The binder covers a patch of archaeal 30S ribosomal protein S9 where helices present aromatic and other hydrophobic side chains, mixed with charged ones and bordered by loops rich in acidic and basic residues.

Target sequence: MASKKKGISTKGKKKEAKARATITAGKGVVRINSRSIETIPQEYIRQFIREPIDLCPHISQQVDIEVDAMGGGFVGQAVAARSAIAKALIEYAHDERLKKKFLAYDRLLLVDDPRRVEPKKPLGTKARKRKQLSKR

The starting design is a helical minibinder of 72 residues: GEREFRELIELAKESREGLFYLMAFIEDEFRKRLASLEETRRYLREAARVFPDDPFMQEFIADMRRAVAAAQ

Here is the predicted structure of the unmutated complex.
């Protein structure tokens, strides 16, 4: 019997909520805390988590993803899990084109702190109101 | 607080994840008792006004309104 390949592990975070995704070769099973995401009763949560999975079906159908989510509230955990899954798919595929596809779909998909990804402005809010961007 | 809510409204206009960040904020303010029941209702009314046709927000607001009603 061949040895099981070691999984790739990634993390997502939303303030108090944290998620760790482990991805291995498989047959398209995605679970959060040992339960399939397909059993999540809230449709908006289920569809949100599935977005990165549905964007790359040929990859996602050939892997299994286990997510450990903790902390925060239900919505916060969903945000963390979605990000962790997206990162895991990118690392497994080792494909910059997939990363660009994810970012074109949702600019903030891969970011743990969305305020760091705000569009640059010539004069930002507090510290950036002094024309930081124009000096480039 | 009110400043964070306004910032998250703007973030939610930019992306689906931003929309869920706003949802998580409202949930956390209610769950942690950082917002009163009336303040939570106000957040939900404003979110409904800004995102009137978003089915994700509509479902979230319905869930939250049930939770607020149960806590009265």
């Amino acid at each position: 019997m061949a040895s099981k390949k070691k999984g790739i592990s990634t993390k997502g975070k939303k303030k108090e909520a944290k998620a760790r995704a482990t991805i291995t070769a498989g047959k398209g099973v995605v679970r959060i805390n040992s339960r399939s995401i397909e059993t999540i009763p809230q449709e908006y949560i289920r569809q949100f988590i599935r977005e990165p999975i549905d964007l790359c079906p040929h990859i996602s159908q050939q892997v299994d993803i286990e997510v450990d989510a903790m902390g925060g509230g239900f919505v916060g955990q969903a945000v963390a899990a979605r990000s962790a899954i997206a990162k895991a798919l990118i690392e497994y595929a080792h494909d910059e084109r997939l990363k660009k596809k994810f970012l074109a779909y949702d600019r903030l998909l891969l970011v743990d702190d969305p305020r760091r990804v705000e569009p640059k402005k010539p004069l930002g809010t507090k510290a950036r109101k002094r024309k930081q961007l124009s000096k480039r | 607080g009110e400043r964070e809510f306004r910032e998250l409204i703007e973030l939610a206009k930019e992306s689906r994840e931003g929309l869920f960040y706003l949802m998580a904020f409202i949930e956390d303010e209610f769950r942690k008792r950082l917002a009163s029941l009336e303040e939570t209702r106000r957040y939900l009314r404003e979110a409904a006004r800004v995102f009137p046709d978003d089915p994700f927000m509509q479902e979230f607001i319905a869930d939250m309104r049930r939770a607020v009603a149960a806590a009265q």

Its second helix runs across the patch, from target Asp106 and Arg82 to Val75 and Glu16, while its fourth helix lies against target Tyr44. All structures and effects described here are a model's predictions, plausible but untested by experiment.

## Asp54→Asn

The first mutation, Asp54→Asn, is predicted to strengthen binding. Position 54 sits in a binder loop, and neither side chain keeps a steady contact with the target. Removing a negative charge may suit the loop, but the contacts do not explain the gain. This mutant becomes the running best.

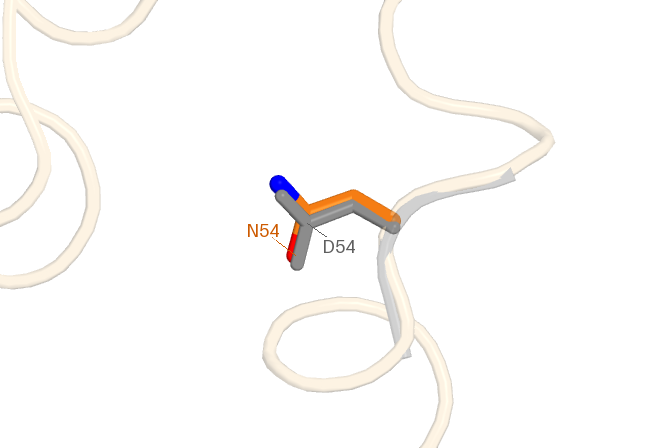
Asp54→Asn, with the old side chain in gray and the new in orange; target residues, blue in the close-ups, are too distant to appear here. Dashes in these pictures mark polar contacts in a single prediction; a bond that most other predictions lack is treated as absent in the text.

## Ser15→Asn, Glu59→Asn and Phe60→Trp

Together, Ser15→Asn, Glu59→Asn and Phe60→Trp are predicted to be severely damaging. Before the change, loop residue Ser15 hydrogen-bonds to target Asp106. On the fourth helix, Glu59 bonds to the backbone of target Glu43 and Tyr44, and Phe60 rests against target Tyr44 and Val75. The mutant cannot be placed reliably on the target. Tryptophan may be too bulky, but any of the three mutations could be responsible.

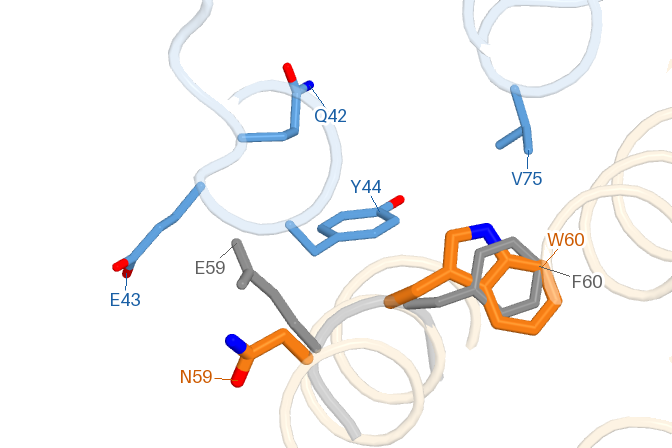
Phe60→Trp and Glu59→Asn, laid onto the earlier pose beside target Gln42, Glu43, Tyr44 and Val75.

## Arg16→His, Lys32→His and Phe56→Lys

With Arg16→His, Lys32→His and Phe56→Lys, computed binding goes down sharply. On the second helix, Arg16's salt bridge to target Glu51 becomes a hydrogen bond, and Lys32's bridge to target Glu16 fades to a glancing touch. On the fourth, Lys56 keeps target Tyr44 but loses Gln47 and Phe48. Histidine is shorter than the residues it replaces and mostly uncharged, so charge pairing and packing probably both suffer.

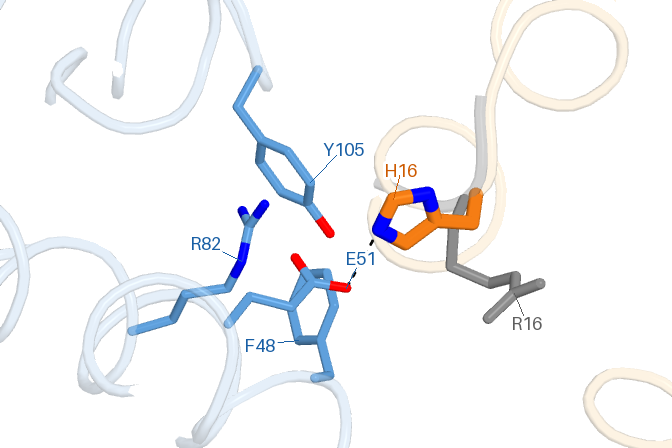
Arg16→His near target Phe48, Glu51, Arg82 and Tyr105, with the old binder laid onto the new pose.

## Phe60→Leu

Phe60→Leu makes the modelled interaction much weaker. The phenylalanine spans target Tyr44 and Val75, whereas leucine reaches only Tyr44. Binder Met23 also loses its contact with that tyrosine, and binder Glu59 its hydrogen bond to the tyrosine's backbone. Being hydrophobic seems insufficient here without the ring's reach and flat shape.

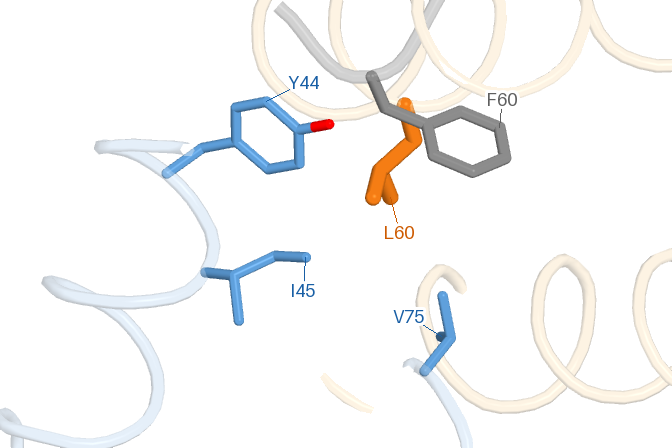
Phe60→Leu beside target Tyr44, Ile45 and Val75.

## Phe56→Tyr

Phe56→Tyr is predicted to weaken binding greatly. Phe56 lies against target Tyr44, Gln47 and Phe48, but the tyrosine retains only Tyr44, and binder Glu59 again loses its bond to that residue's backbone. The added hydroxyl needs both room and a polar partner, and may displace the ring for want of them.

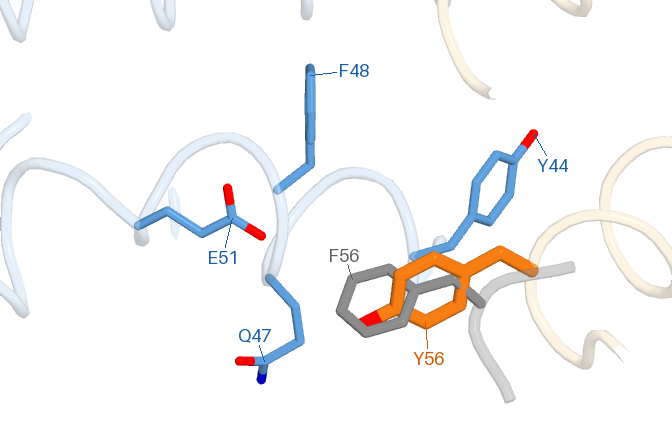
Phe56→Tyr with target Tyr44, Gln47, Phe48 and Glu51.

## Glu14→Lys, Arg16→Phe and Phe56→Asn

Combining Glu14→Lys, Arg16→Phe and Phe56→Asn sends computed binding far down. Reversing the charge at position 14, on the first helix, removes a salt bridge to target Arg107. Phe16 still touches target Phe48 and Glu51 but cannot pair with the acid, and Asn56 contacts only target Tyr44. The whole binder also shifts, making the individual effects hard to separate.

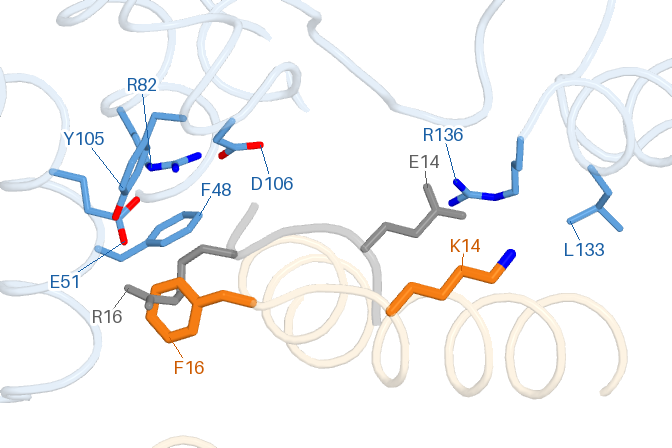
Arg16→Phe and Glu14→Lys, with target residues including Phe48, Glu51, Arg82, Tyr105 and Asp106.

## Phe60→Asn

Phe60→Asn is predicted to be highly damaging. A small polar amide replaces the ring that covers target Tyr44 and Val75, and the binder no longer has a dependable modelled position. Like the leucine result, this suggests that the site needs a broad nonpolar surface.

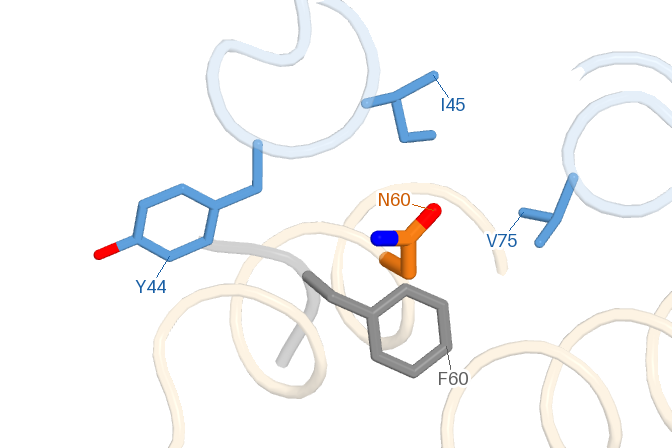
Phe60→Asn near target Tyr44, Ile45 and Val75.

## Glu17→Asp

The modelled interaction gets stronger with Glu17→Asp. This second-helix residue keeps its salt bridge to target Arg82, its backbone hydrogen bond to Asp106 and its contact with Leu108. The shorter acid adds a bridge to target Lys14 and no longer holds its charge close to target Asp106, which plausibly relieves repulsion. Elsewhere, binder Glu4 gains a bridge to target Arg115. Asp17 joins Asn54 in the running best.

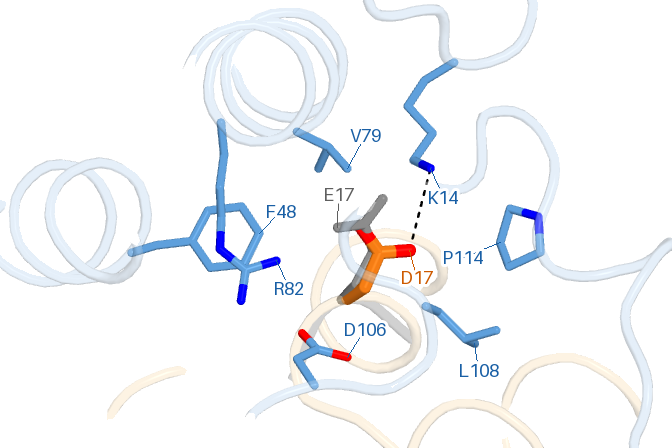
Glu17→Asp among target residues including Lys14, Arg82, Asp106 and Leu108.

## Tyr21→Asn

Computed binding goes down with Tyr21→Asn. From the second helix, the tyrosine leans on target Lys14, Lys15, Pro114 and Arg115, while asparagine only grazes Lys14, Val79 and Pro114. The cost could come from the lost packing or from placing a polar amide beside nonpolar side chains.

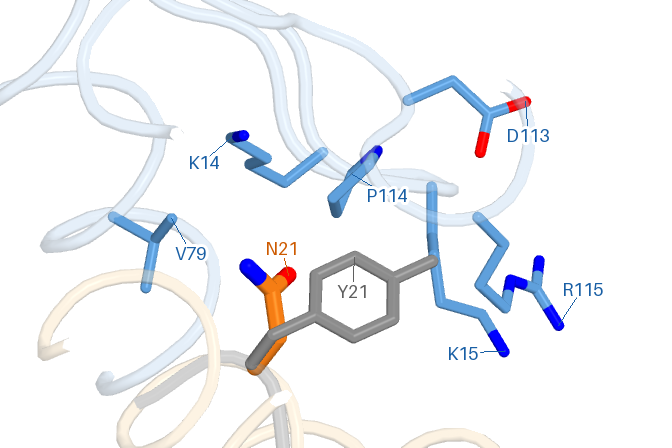
Tyr21→Asn with target Lys14, Lys15, Val79, Asp113, Pro114 and Arg115.

## Glu27→Leu

Glu27→Leu is predicted to be tolerated, with binding about the same. Glu27, on the second helix, hydrogen-bonds to the backbone of target Phe74 and Val75 at the start of a helix. Leucine gives up those bonds and a contact with target Gly73, but stays against both hydrophobic residues, where nonpolar packing may compensate. The running best keeps Glu27.

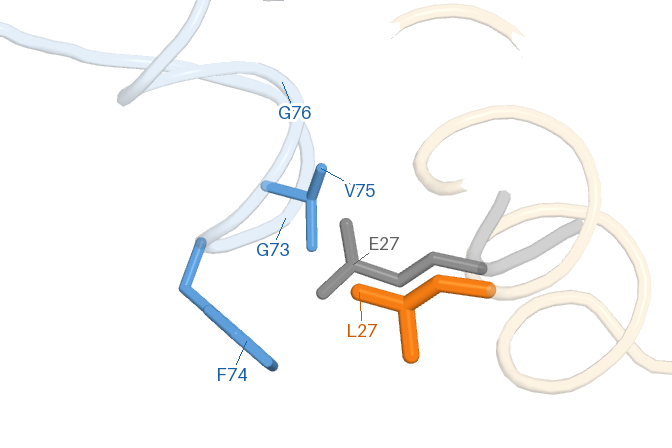
Glu27→Leu beside target Gly73, Phe74, Val75 and Gly76.

## Asp17→Thr, Phe20→Tyr and Arg33→Gly

The mutant carrying Asp17→Thr, Phe20→Tyr and Arg33→Gly is predicted to be advantageous. Thr17 trades the aspartate's salt bridges for hydrogen bonds to target Arg82 and Asp106, as a neutral hydroxyl can partner either charge. One helical turn along, Tyr20 keeps its ring against target Tyr44 and Phe48, touches Val75 instead of Ile45, and adds a hydrogen bond to the Tyr44 backbone.

Loop position 33 has no lasting target contact before or after. The new hydrogen bonds are a plausible explanation, though no single mutation can take the credit. All three pass into the running best.

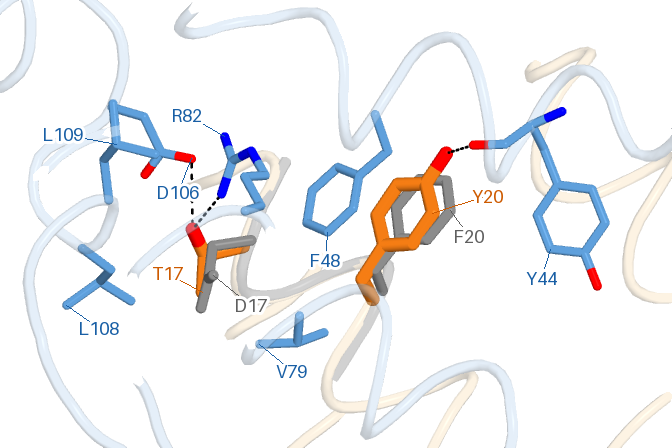
Asp17→Thr and Phe20→Tyr near target Tyr44, Phe48, Arg82, Asp106 and Leu108, with the old binder laid onto the new pose.

## Glu4→Gln, Tyr21→Phe and Glu27→Gln

Glu4→Gln, Tyr21→Phe and Glu27→Gln together make the modelled interaction far weaker. In the running best, first-helix Glu4 pairs with target Lys15 and Arg115, Tyr21 touches target Lys14 and Val79, and Glu27 bonds to the backbone of target Phe74 and Val75. The mutant yields no trustworthy arrangement to compare. Since position 27 tolerates an uncharged leucine, losing Glu4's charge is a reasonable suspect, but that mutation is not tested alone.

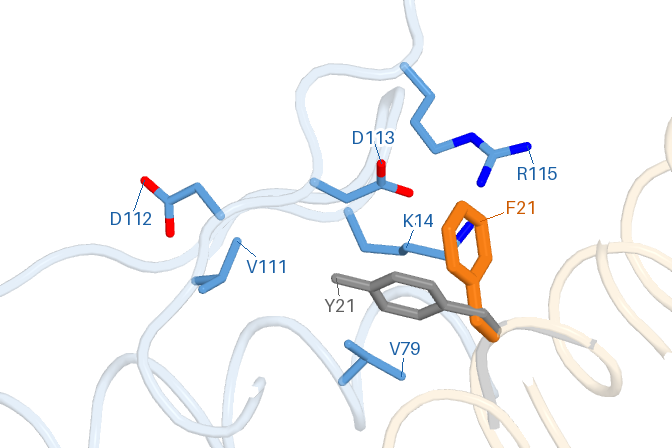
Tyr21→Phe, laid onto the earlier pose near target residues including Lys14, Val79 and Arg115.

## Gly1→Leu, Arg3→Glu and Glu39→Gln

Gly1→Leu, Arg3→Glu and Glu39→Gln are jointly predicted to weaken binding by a wide margin. They sit at the binder's N-terminus, first helix and third helix, respectively, and none contacts the target consistently in either design. Binder Glu59 loses touch with target Gln42, but the contacts hardly account for so large a drop.

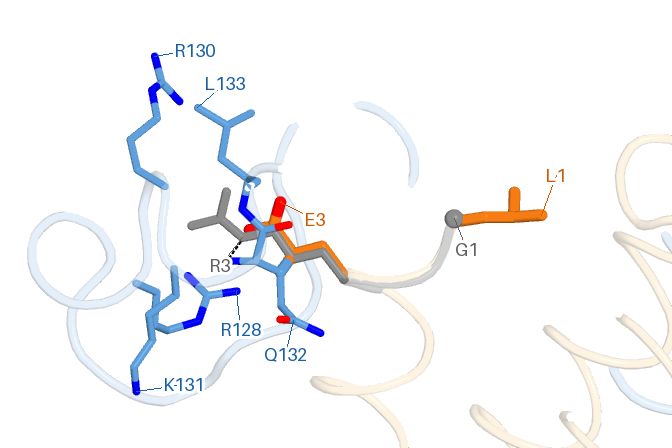
Arg3→Glu and Gly1→Leu with target Arg128, Arg130, Lys131, Gln132 and Leu133, the old binder laid onto the new pose.

## Tyr20→Arg

Computed binding falls steeply with Tyr20→Arg. The tyrosine nestles among target Tyr44, Phe48 and Val75, and with arginine in its place no convincing complex emerges. Burying a positive charge in this hydrophobic spot, near target Arg82, is probably costly, as is giving up the ring.

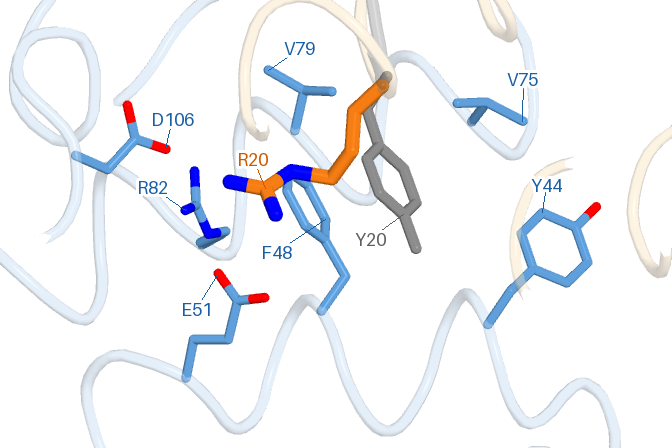
Tyr20→Arg, laid onto the earlier pose among target residues including Tyr44, Phe48, Val75 and Arg82.

## Met23→Leu

Met23→Leu leaves predicted binding essentially unchanged. Methionine, on the second helix, touches target Tyr44 and Val75. Leucine keeps only Tyr44, and binder Tyr20 also slips away from target Val75. Those particular contacts appear dispensable, at least with another hydrophobic residue here. Met23 stays in the running best.

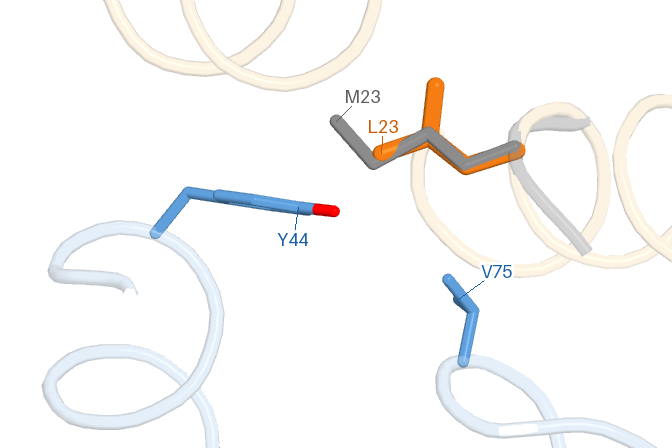
Met23→Leu beside target Tyr44 and Val75.

## Asp28→Glu

Asp28→Glu is predicted to be damaging. The second-helix aspartate sits near the like charge of target Glu16, whereas glutamate hydrogen-bonds to the backbone of target Gly73. That looks favorable locally, but binder Met23 loses target Val75 and binder Glu59 loses target Gln42. The longer side chain may disturb the wider fit, though the contacts give no clear answer.

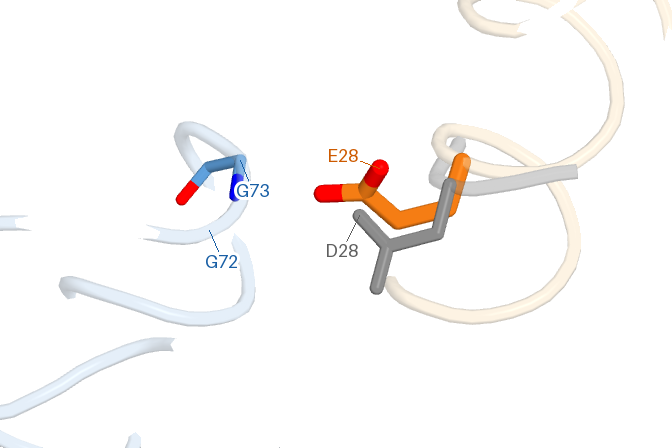
Asp28→Glu next to target Gly72 and Gly73.

## Tyr21→Ala

With Tyr21→Ala, the modelled interaction holds about steady. Tyrosine rests on target Lys14 and Val79, while alanine merely brushes these and Pro114. The ring therefore seems optional, and the earlier asparagine result may reflect polarity more than size, although binder positions 17 and 20 have changed in between. The running best retains Tyr21.

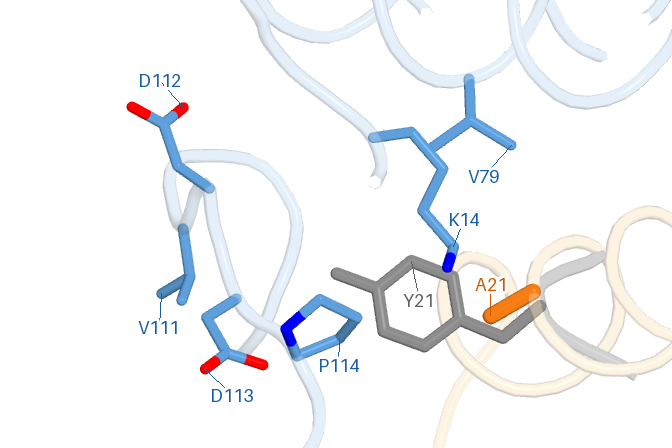
Tyr21→Ala with target residues including Lys14, Val79 and Pro114.

## Tyr20→Glu

Tyr20→Glu is predicted to weaken binding drastically. It removes the ring that meets target Tyr44, Phe48 and Val75, along with the hydroxyl, and the binder's placement becomes uncertain. Since both charges fare badly here, the likely problem is exchanging an aromatic ring for a charged group in nonpolar surroundings.

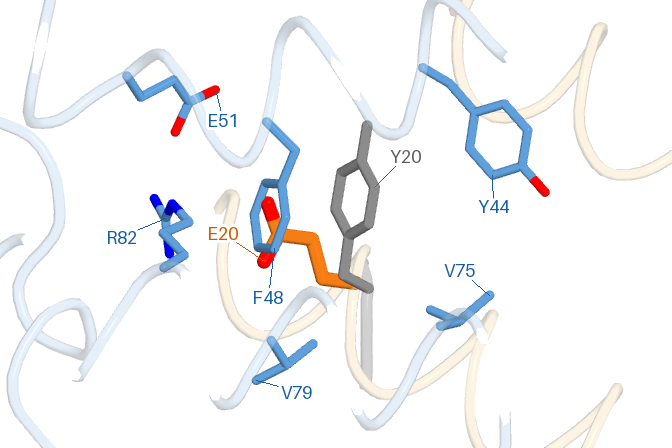
Tyr20→Glu, laid onto the earlier pose among target Tyr44, Phe48, Glu51, Val75, Val79 and Arg82.

## What this target wants

The best design overall carries Glu17→Thr, Phe20→Tyr, Arg33→Gly and Asp54→Asn relative to the start. Its predicted binding is far better than the starting design's, and its interface is modelled with confidence.

Final sequence: GEREFRELIELAKESRTGLYYLMAFIEDEFRKGLASLEETRRYLREAARVFPDNPFMQEFIADMRRAVAAAQ

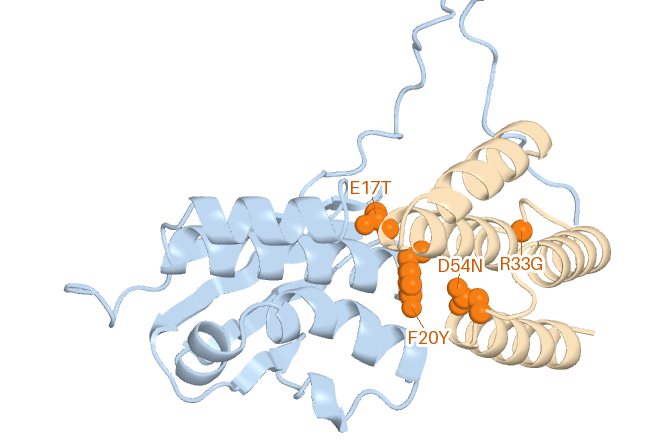
The final complex, with the target in pale blue, the binder in pale orange and the side chains that differ from the start as orange spheres.

Above all, the predictions favor aromatic rings around target Tyr44, Phe48 and Val75. Binder positions 56 and 60 prefer phenylalanine, and even tyrosine at 56 or leucine at 60 is very costly. Position 20 suits phenylalanine or tyrosine, the latter adding a bond to the target backbone. At position 17, between target Arg82 and Asp106, they favor a short polar side chain: aspartate improves on glutamate, and threonine belongs to the best combination.

Around this core, the favored design pairs binder Glu4 with target Lys15 and Arg115, Glu14 with target Arg107, Arg16 with target Glu51, and Lys32 with target Glu16. These charges look worth keeping, though each is changed only alongside other mutations. There is more freedom at binder position 21, which accepts alanine, and at 23 and 27, which accept leucine.

The predictions argue against a charge at binder position 20, a smaller or polar residue at 60, asparagine at 21 and a longer acid at 28. They also favor care away from the interface, where mutations can move computed binding in either direction without any steady contact with the target.